The target was the Cupin type-2 domain-containing protein from Candidatus Jettenia.

Target sequence: MGKINVKEQIEFSKEKYVSKILFDSDKARVVLFCLEKGQEVPLHTVKPQVIMLVISGKGSFTVGDKIYKVKPDSVAICESMEAHGMKADEQMVVLASIVPRP

Starting nanobody, numbered sequentially along the chain: QVQLVESGGGLVQAGDSLRLACAASGISISRLVPGWFRQAPGKEREYIARISESGDSNYYADSVKGRYTISRDNAKNTAYLQMNSLKPEDTANYYCAAHDKDDDSDDDVIKYYWGQGTQVTVSS

Here is the predicted structure of the unmutated complex.
């Protein structure tokens, strides 16, 4: 089975963002991030490219030296080793695909 | 009007330490998310450090992790970058950059306020 219903996977915590690995292989990883208002995924870097899609909510994505306001259907693409992070202005759900692996 | 002014740069030897300061005016630094960039001649600007908004770990680029420490002093309205174990490859113009953590503008991009930069030169 190659399908996942994202709404069924959504979970939030009052203490910090929740991340759930929906798919993981040596070639790709798919992660669901669930943020309450005001939570952030801290700025960091990874070797693979990262594609971040806003499923619901509003907030901002840091990508390199830019900070983008984001809303549903916003897609951001982070290059290898490009600093990236996210902050929720409203309860926000983000699907991140981490591809390709080196 | 918001201004960020860097200071503390200079010429040092490999292995030395320096502390850069970024003094804010026209806004409280507690409303900002301070960070540091650097740019060596002929290279792209590198994002090297940022204060965490959530109280988690601050961000550091791999090139400086373990050697640099970012901090702020709200009473002095100033952010700092402590740079230890400096190497010749750390030679660059260093820029303080910060954004308003509560930006409410209509723009799609949240703007950085930028300082003018302070030069750090590390000789071998």

Nobody measured binding here; every structure and outcome came from a prediction model.

## Mutant 1

We begin in the binder's CDR2. Following Arg50 to Trp, Ser52 to Asn, Glu53 to Asn and Asp56 to Leu, the complex was predicted to be far less stable. Arg50 had hydrogen-bonded to target Thr62, and Glu53 had formed a salt bridge with target Lys87. Removing both charges may have hurt, but the mutant could not be placed reliably.

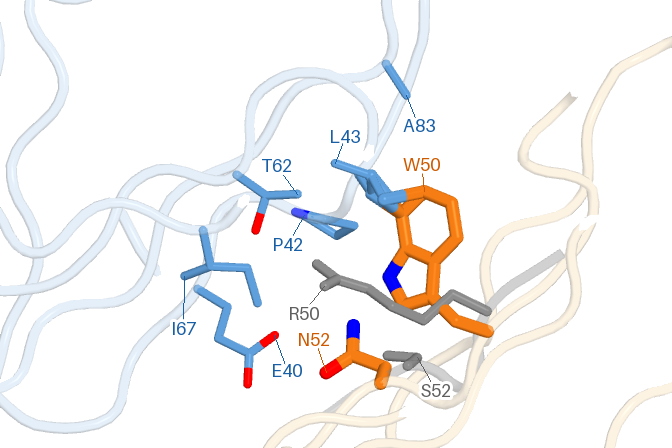
Arg50 to Trp and Ser52 to Asn near target Glu40, Leu43 and Thr62, with old side chains gray, new ones orange and target residues blue. Each close-up shows one of several predicted models, with close polar atoms joined by dashes; the text goes by what most predictions agree on, which may be fewer bonds.

## Mutant 2

The pair Ser52 to Glu and Ser54 to Gln sharply reduced predicted affinity. Ser52 had grazed target Glu40, while Ser54 lay against it and made a backbone hydrogen bond. With no trustworthy model of the longer side chains, the cause stayed open, and the starting design remained the incumbent.

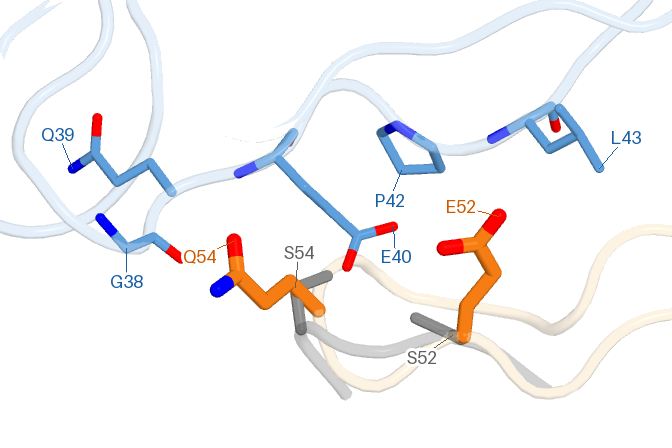
Ser52 to Glu and Ser54 to Gln, overlaid on the earlier pose, beside target Gly38, Glu40 and Leu43.

## Mutant 3

With Tyr59 to Gln in CDR2 and Asp108 to Ser, Val109 to Ile and Tyr112 to Leu in CDR3, predicted binding rose. Tyr59 had rested on target Leu43 and His44; glutamine instead hydrogen-bonded to target Glu40 and the Leu43 backbone. Ser108 kept the backbone pairing with target Lys69, Ile109 stayed against target Tyr68, and Leu112 held target Ile67 but left Asp65. The new hydrogen bonds may have helped, though credit was shared. This became the incumbent.

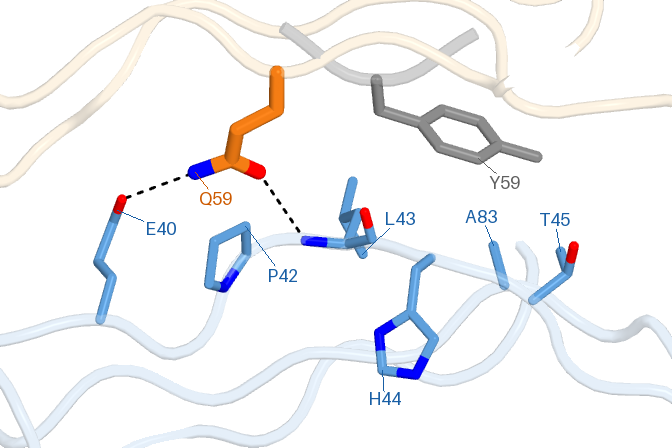
Tyr59 to Gln among target Glu40, Pro42, Leu43 and His44.

## Mutant 4

In the variant with Ser52 to Ala, Glu53 to Pro, Ile110 to Tyr and Leu112 to Phe, the modelled interaction was greatly weakened. Alanine could not keep the hydrogen bond Ser52 now made to target Glu40, and proline could not keep the salt bridge to target Lys87. The aromatics may also have crowded target Ile67, but the geometry was too uncertain to tell.

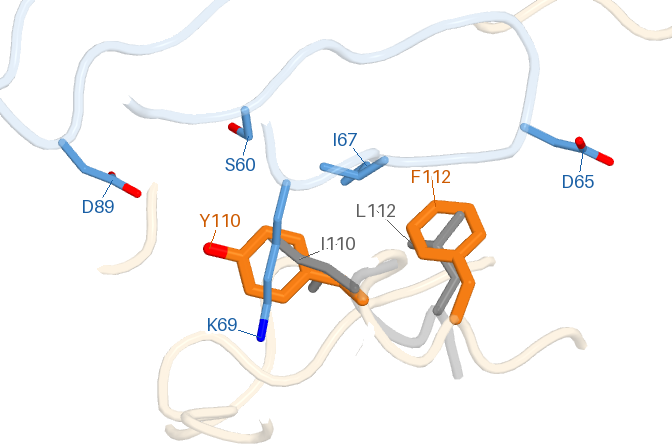
Ile110 to Tyr and Leu112 to Phe near target Asp65, Ile67 and Lys69.

## Mutant 5

When we put Gln59 to Phe and Ser108 to Glu into the binder, predicted affinity rose, giving a new incumbent. Phenylalanine gave up glutamine's hydrogen bonds and settled against target Leu43 and His44, much as tyrosine had. Glu108 paired with target Lys69 through the backbone, like its predecessors. Burying a nonpolar ring plausibly paid, although the added negative charge near a lysine could also have contributed.

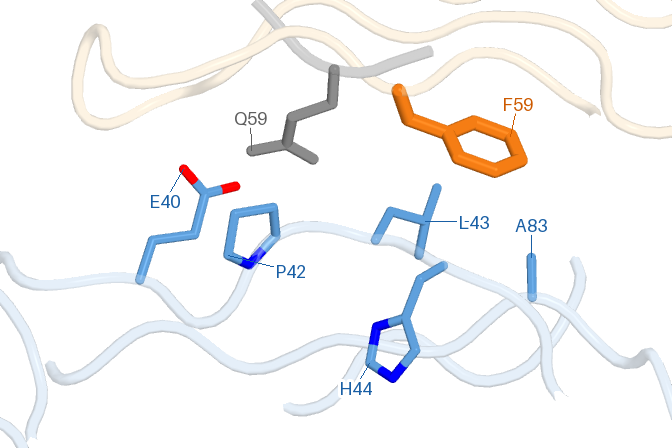
Gln59 to Phe beside target Glu40, Leu43 and His44.

## Mutant 6

Following Arg50 to Lys, Phe59 to Pro, Asp107 to Glu and Ile110 to Arg, the computed complex was much less stable. No dependable pose emerged. The binder had lost its ring against target Leu43, and a positive charge now replaced the isoleucine lying against target Ile67 and Lys69. Either could have been costly.

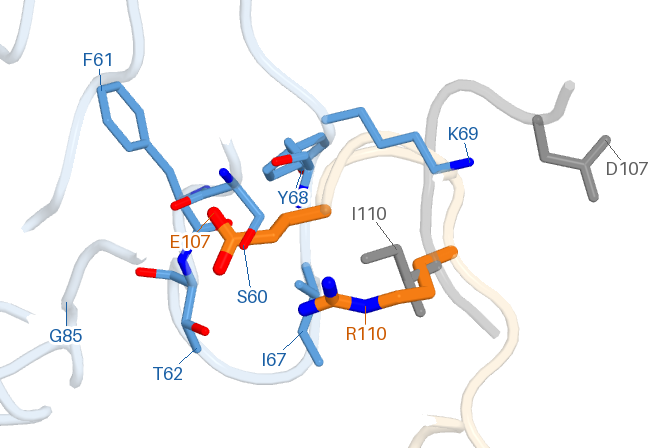
Asp107 to Glu and Ile110 to Arg, overlaid on the earlier pose, near target Ile67, Tyr68 and Lys69.

## Mutant 7

Together, Ser52 to Gly, Phe59 to Tyr, Glu108 to Asp and Lys111 to Pro cut predicted affinity steeply. Glycine removed the hydroxyl available to target Glu40. Lys111 had no steady partner, but proline there might have distorted neighbouring Ile110, which paired with the target's Ile67 backbone. The model could not settle on an arrangement, so this is conjecture.

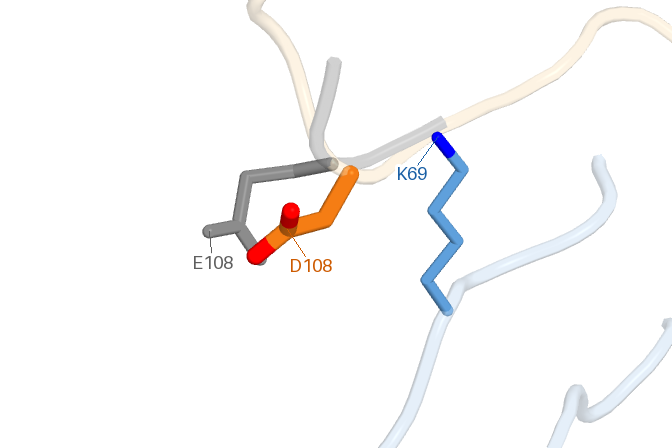
Glu108 to Asp beside target Lys69.

## Mutant 8

With Ser52 to Glu and Ser54 to Gln in place, predicted binding rose, and both were carried forward. Glu52 traded serine's hydrogen bond to target Glu40 for one to the Leu43 backbone, and lay against target Pro42 and Leu43. That came despite the like charge of Glu40 nearby. Gln54 reached the target backbone at Gly38 and Glu40 and leaned on Gln39.

Notice that this same pair had fared badly in mutant 2. Only binder positions 59, 108, 109 and 112 differed, so its value apparently depended on the surrounding sequence.

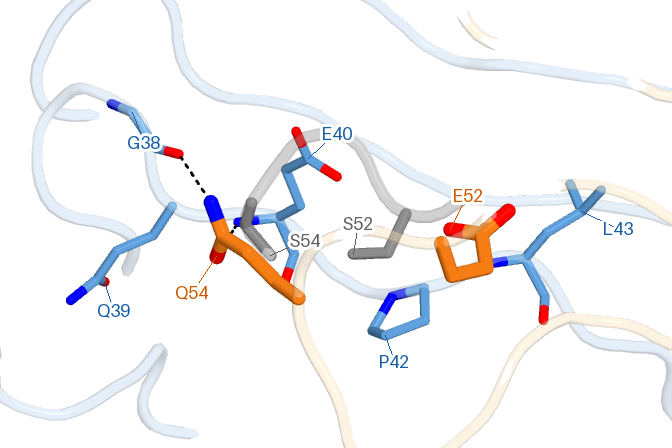
Ser52 to Glu and Ser54 to Gln along target Gly38, Gln39, Glu40, Pro42 and Leu43.

## Mutant 9

In the variant with Arg50 to Thr, Glu52 to Pro, Phe59 to Gly and Ile109 to Pro, the predicted interaction was severely weakened. Thr50 lost the hydrogen bond to target Thr62, and Pro52 the one to target Leu43. Phe59 had by now covered target Leu43, His44, Thr45 and Ala83, whereas glycine only skimmed the loop. Pro109 kept its neighbours, so the damage probably lay in CDR2.

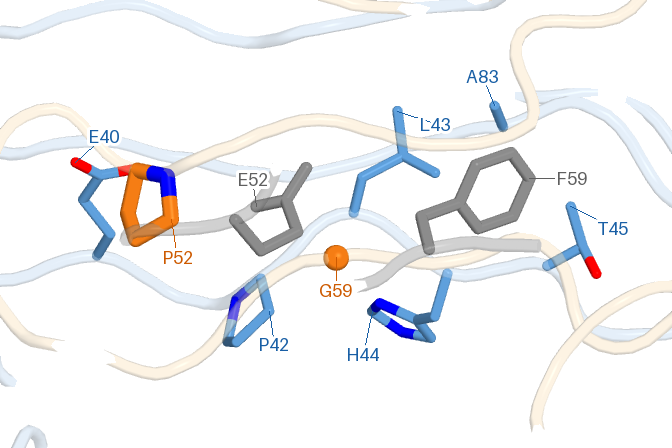
Phe59 to Gly and Glu52 to Pro near target Pro42, Leu43, His44 and Ala83.

## Mutant 10

When we introduced Gln54 to Ile and Lys101 to Gln, computed affinity fell a long way. Isoleucine still touched target Glu40 but had no amide to bond with the backbone there or at Gly38. In CDR3, Gln101 lost the backbone hydrogen bond to target Lys87. Binder Glu52 also let go of target Leu43, suggesting that the loosening spread.

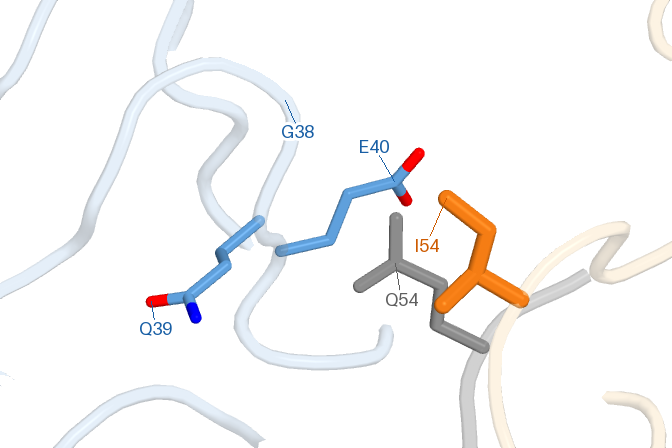
Gln54 to Ile beside target Gly38, Gln39 and Glu40.

## Mutant 11

Following Phe59 to Met and Ile110 to Pro, the complex was predicted to be far less stable. Its structure was uncertain, but the chemistry offers a hint. Ile110 had paired backbone to backbone with target Ile67, and proline has no amide hydrogen to donate. Flexible methionine may also have been a poor stand-in for the ring.

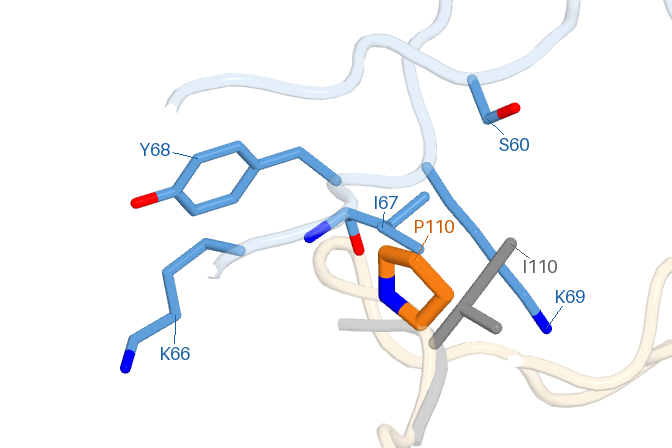
Ile110 to Pro, overlaid on the earlier pose, near target Lys66, Ile67 and Lys69.

## Mutant 12

The replacements Phe59 to Tyr and Ser105 to Asp greatly reduced predicted affinity and left no credible pose. Ser105 had hydrogen-bonded to target Lys69, which aspartate might have suited too. Tyrosine had fitted against target Leu43 and His44 in the starting design. The contacts did not explain this one.

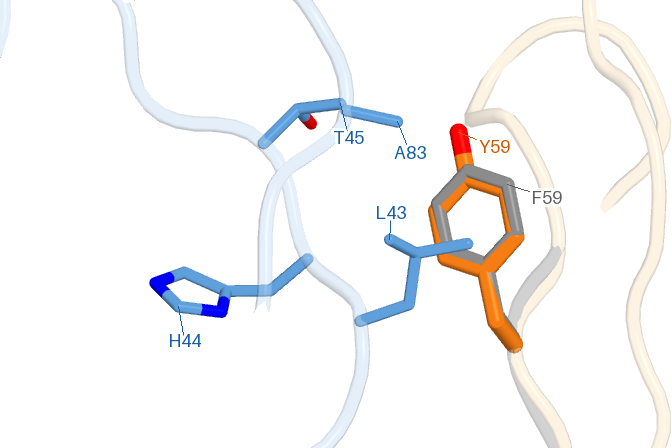
Phe59 to Tyr, overlaid on the earlier pose, among target Leu43, His44, Thr45 and Ala83.

## Mutant 13

With Gly55 to Asp and Asp103 to Thr in place, predicted binding fell heavily. Asp103 had formed a salt bridge with target Lys69, which neutral threonine merely brushed. Asp55 found no lasting partner, and binder Glu52 slipped off target Pro42 and Leu43. Both the lost charge pair and a disturbed CDR2 turn were plausible causes.

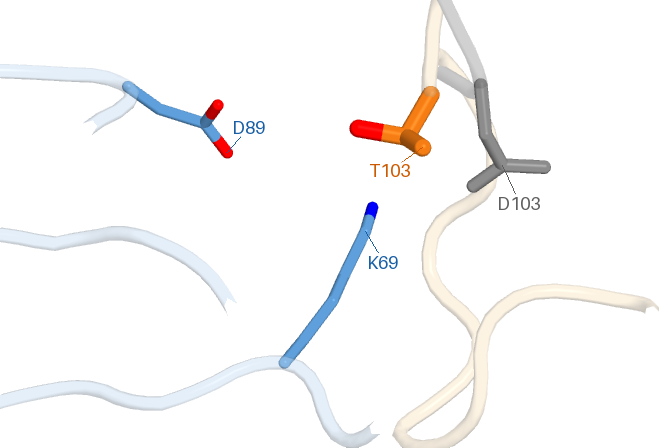
Asp103 to Thr near target Lys69 and Asp89.

## Mutant 14

In the variant with Arg50 to Lys and Ile110 to Ala, the modelled interaction was much weakened. Lysine kept the charge and the contact with target Leu43, but not the hydrogen bond to Thr62. Alanine kept the backbone pairing with target Ile67 but no longer reached Lys69, whose salt bridge with binder Asp103 also vanished. Charge and backbone pairing were apparently not enough.

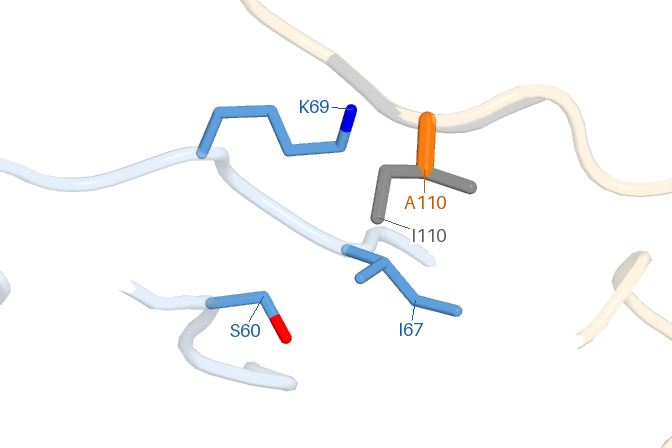
Ile110 to Ala near target Ser60, Ile67 and Lys69.

## Mutant 15

When we put Arg50 to Thr and Phe59 to Ala into the binder, predicted affinity dropped steeply. Both smaller residues still touched target Leu43, but their reach to target Thr62, His44, Thr45 and Ala83 was gone. Framework Arg45 also lost its salt bridge with target Asp65. Shrinking both probably left this patch underfilled.

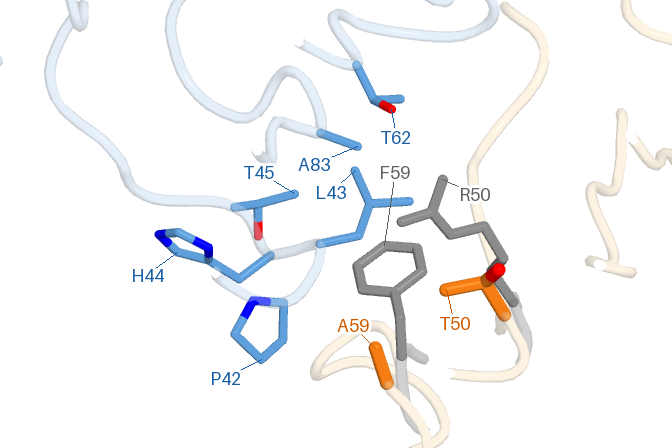
Phe59 to Ala and Arg50 to Thr near target Leu43, His44, Thr62 and Ala83.

## Mutant 16

Following Phe59 to Tyr and Ile110 to Thr, the computed complex was far less stable, with no convincing placement. Each replacement brought a hydroxyl into a nonpolar contact, at target Leu43 and Ile67 respectively. Burying those groups may have been costly, but tyrosine at 59 was never tested alone.

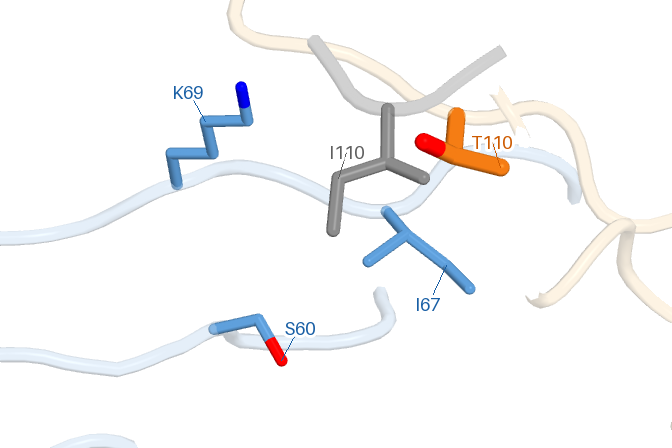
Ile110 to Thr near target Ser60, Ile67 and Lys69.

## Mutant 17

The combination of Phe59 to Glu, Ser105 to Gly, Asp106 to Ser and Asp107 to Gly strongly reduced predicted affinity. It swapped the ring on target Leu43 for a charge. It also stripped acids from the CDR3 stretch around target Lys69 and probably made that stretch floppier. Without a reliable structure, we could not separate these effects.

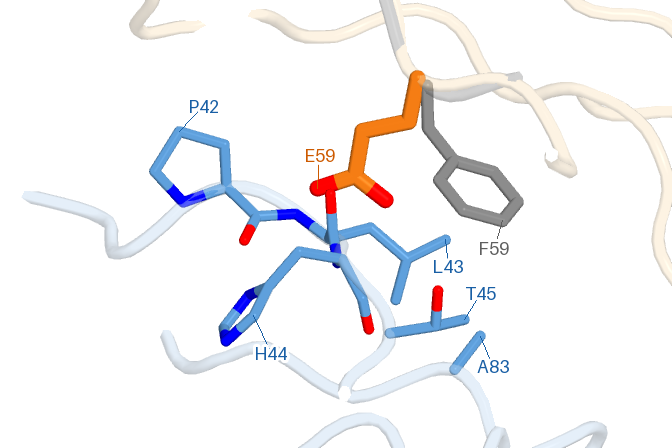
Phe59 to Glu, overlaid on the earlier pose, near target Leu43, His44 and Ala83.

## Mutant 18

With Phe59 to Leu and Asp104 to Tyr in place, predicted binding fell sharply, and the pose was unresolved. Leucine may have covered target Leu43 and His44 less well than a flat ring. Asp104 had only grazed target Lys69, but its charge might still have mattered.

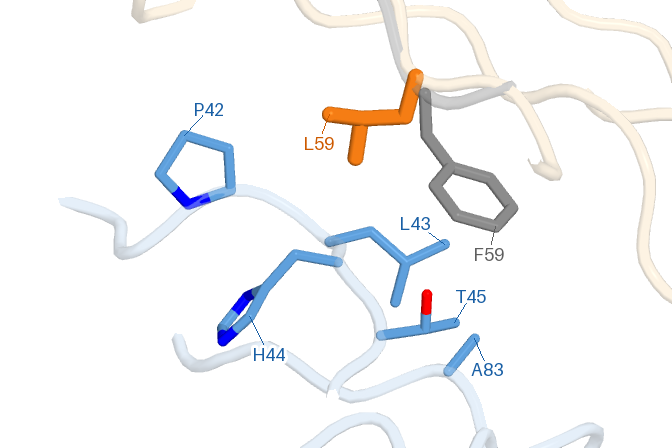
Phe59 to Leu, overlaid on the earlier pose, near target Leu43, His44 and Ala83.

## What the predictions favored

The best design was mutant 8, confidently modelled and predicted to bind far better than the start. It carried Ser52 to Glu, Ser54 to Gln, Tyr59 to Phe, Asp108 to Glu, Val109 to Ile and Tyr112 to Leu.

Final sequence: QVQLVESGGGLVQAGDSLRLACAASGISISRLVPGWFRQAPGKEREYIARIEEQGDSNFYADSVKGRYTISRDNAKNTAYLQMNSLKPEDTANYYCAAHDKDDDSDDEIIKLYWGQGTQVTVSS

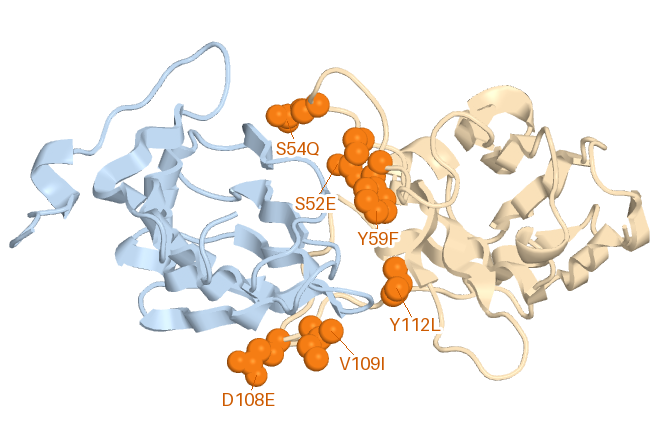
The final complex, with the target pale blue, the binder pale orange and side chains that differ from the start as orange spheres.

So what did this target want? Around its Gly38 to Thr45 stretch, the predictions favored phenylalanine at binder position 59, covering target Leu43 and His44. With that background, they favored Glu52 and Gln54, long polar side chains reaching the target's backbone. Arg50 bridged target Leu43 and Thr62.

Along the target's Lys66 to Lys69 strand, they favored backbone pairing from binder positions 108 and 110, aliphatic side chains at 109 and 110, and Asp103 and Ser105 engaging target Lys69. Binder Lys101 held target Lys87, while framework Phe37 and Arg45 met target Asp65.

The things to avoid were replacing binder Arg50 or Ile110, shrinking Phe59, putting proline into the pairing strand and removing acids near target Lys69. Every mutant changed several residues at once, so these preferences remain inferences about combinations.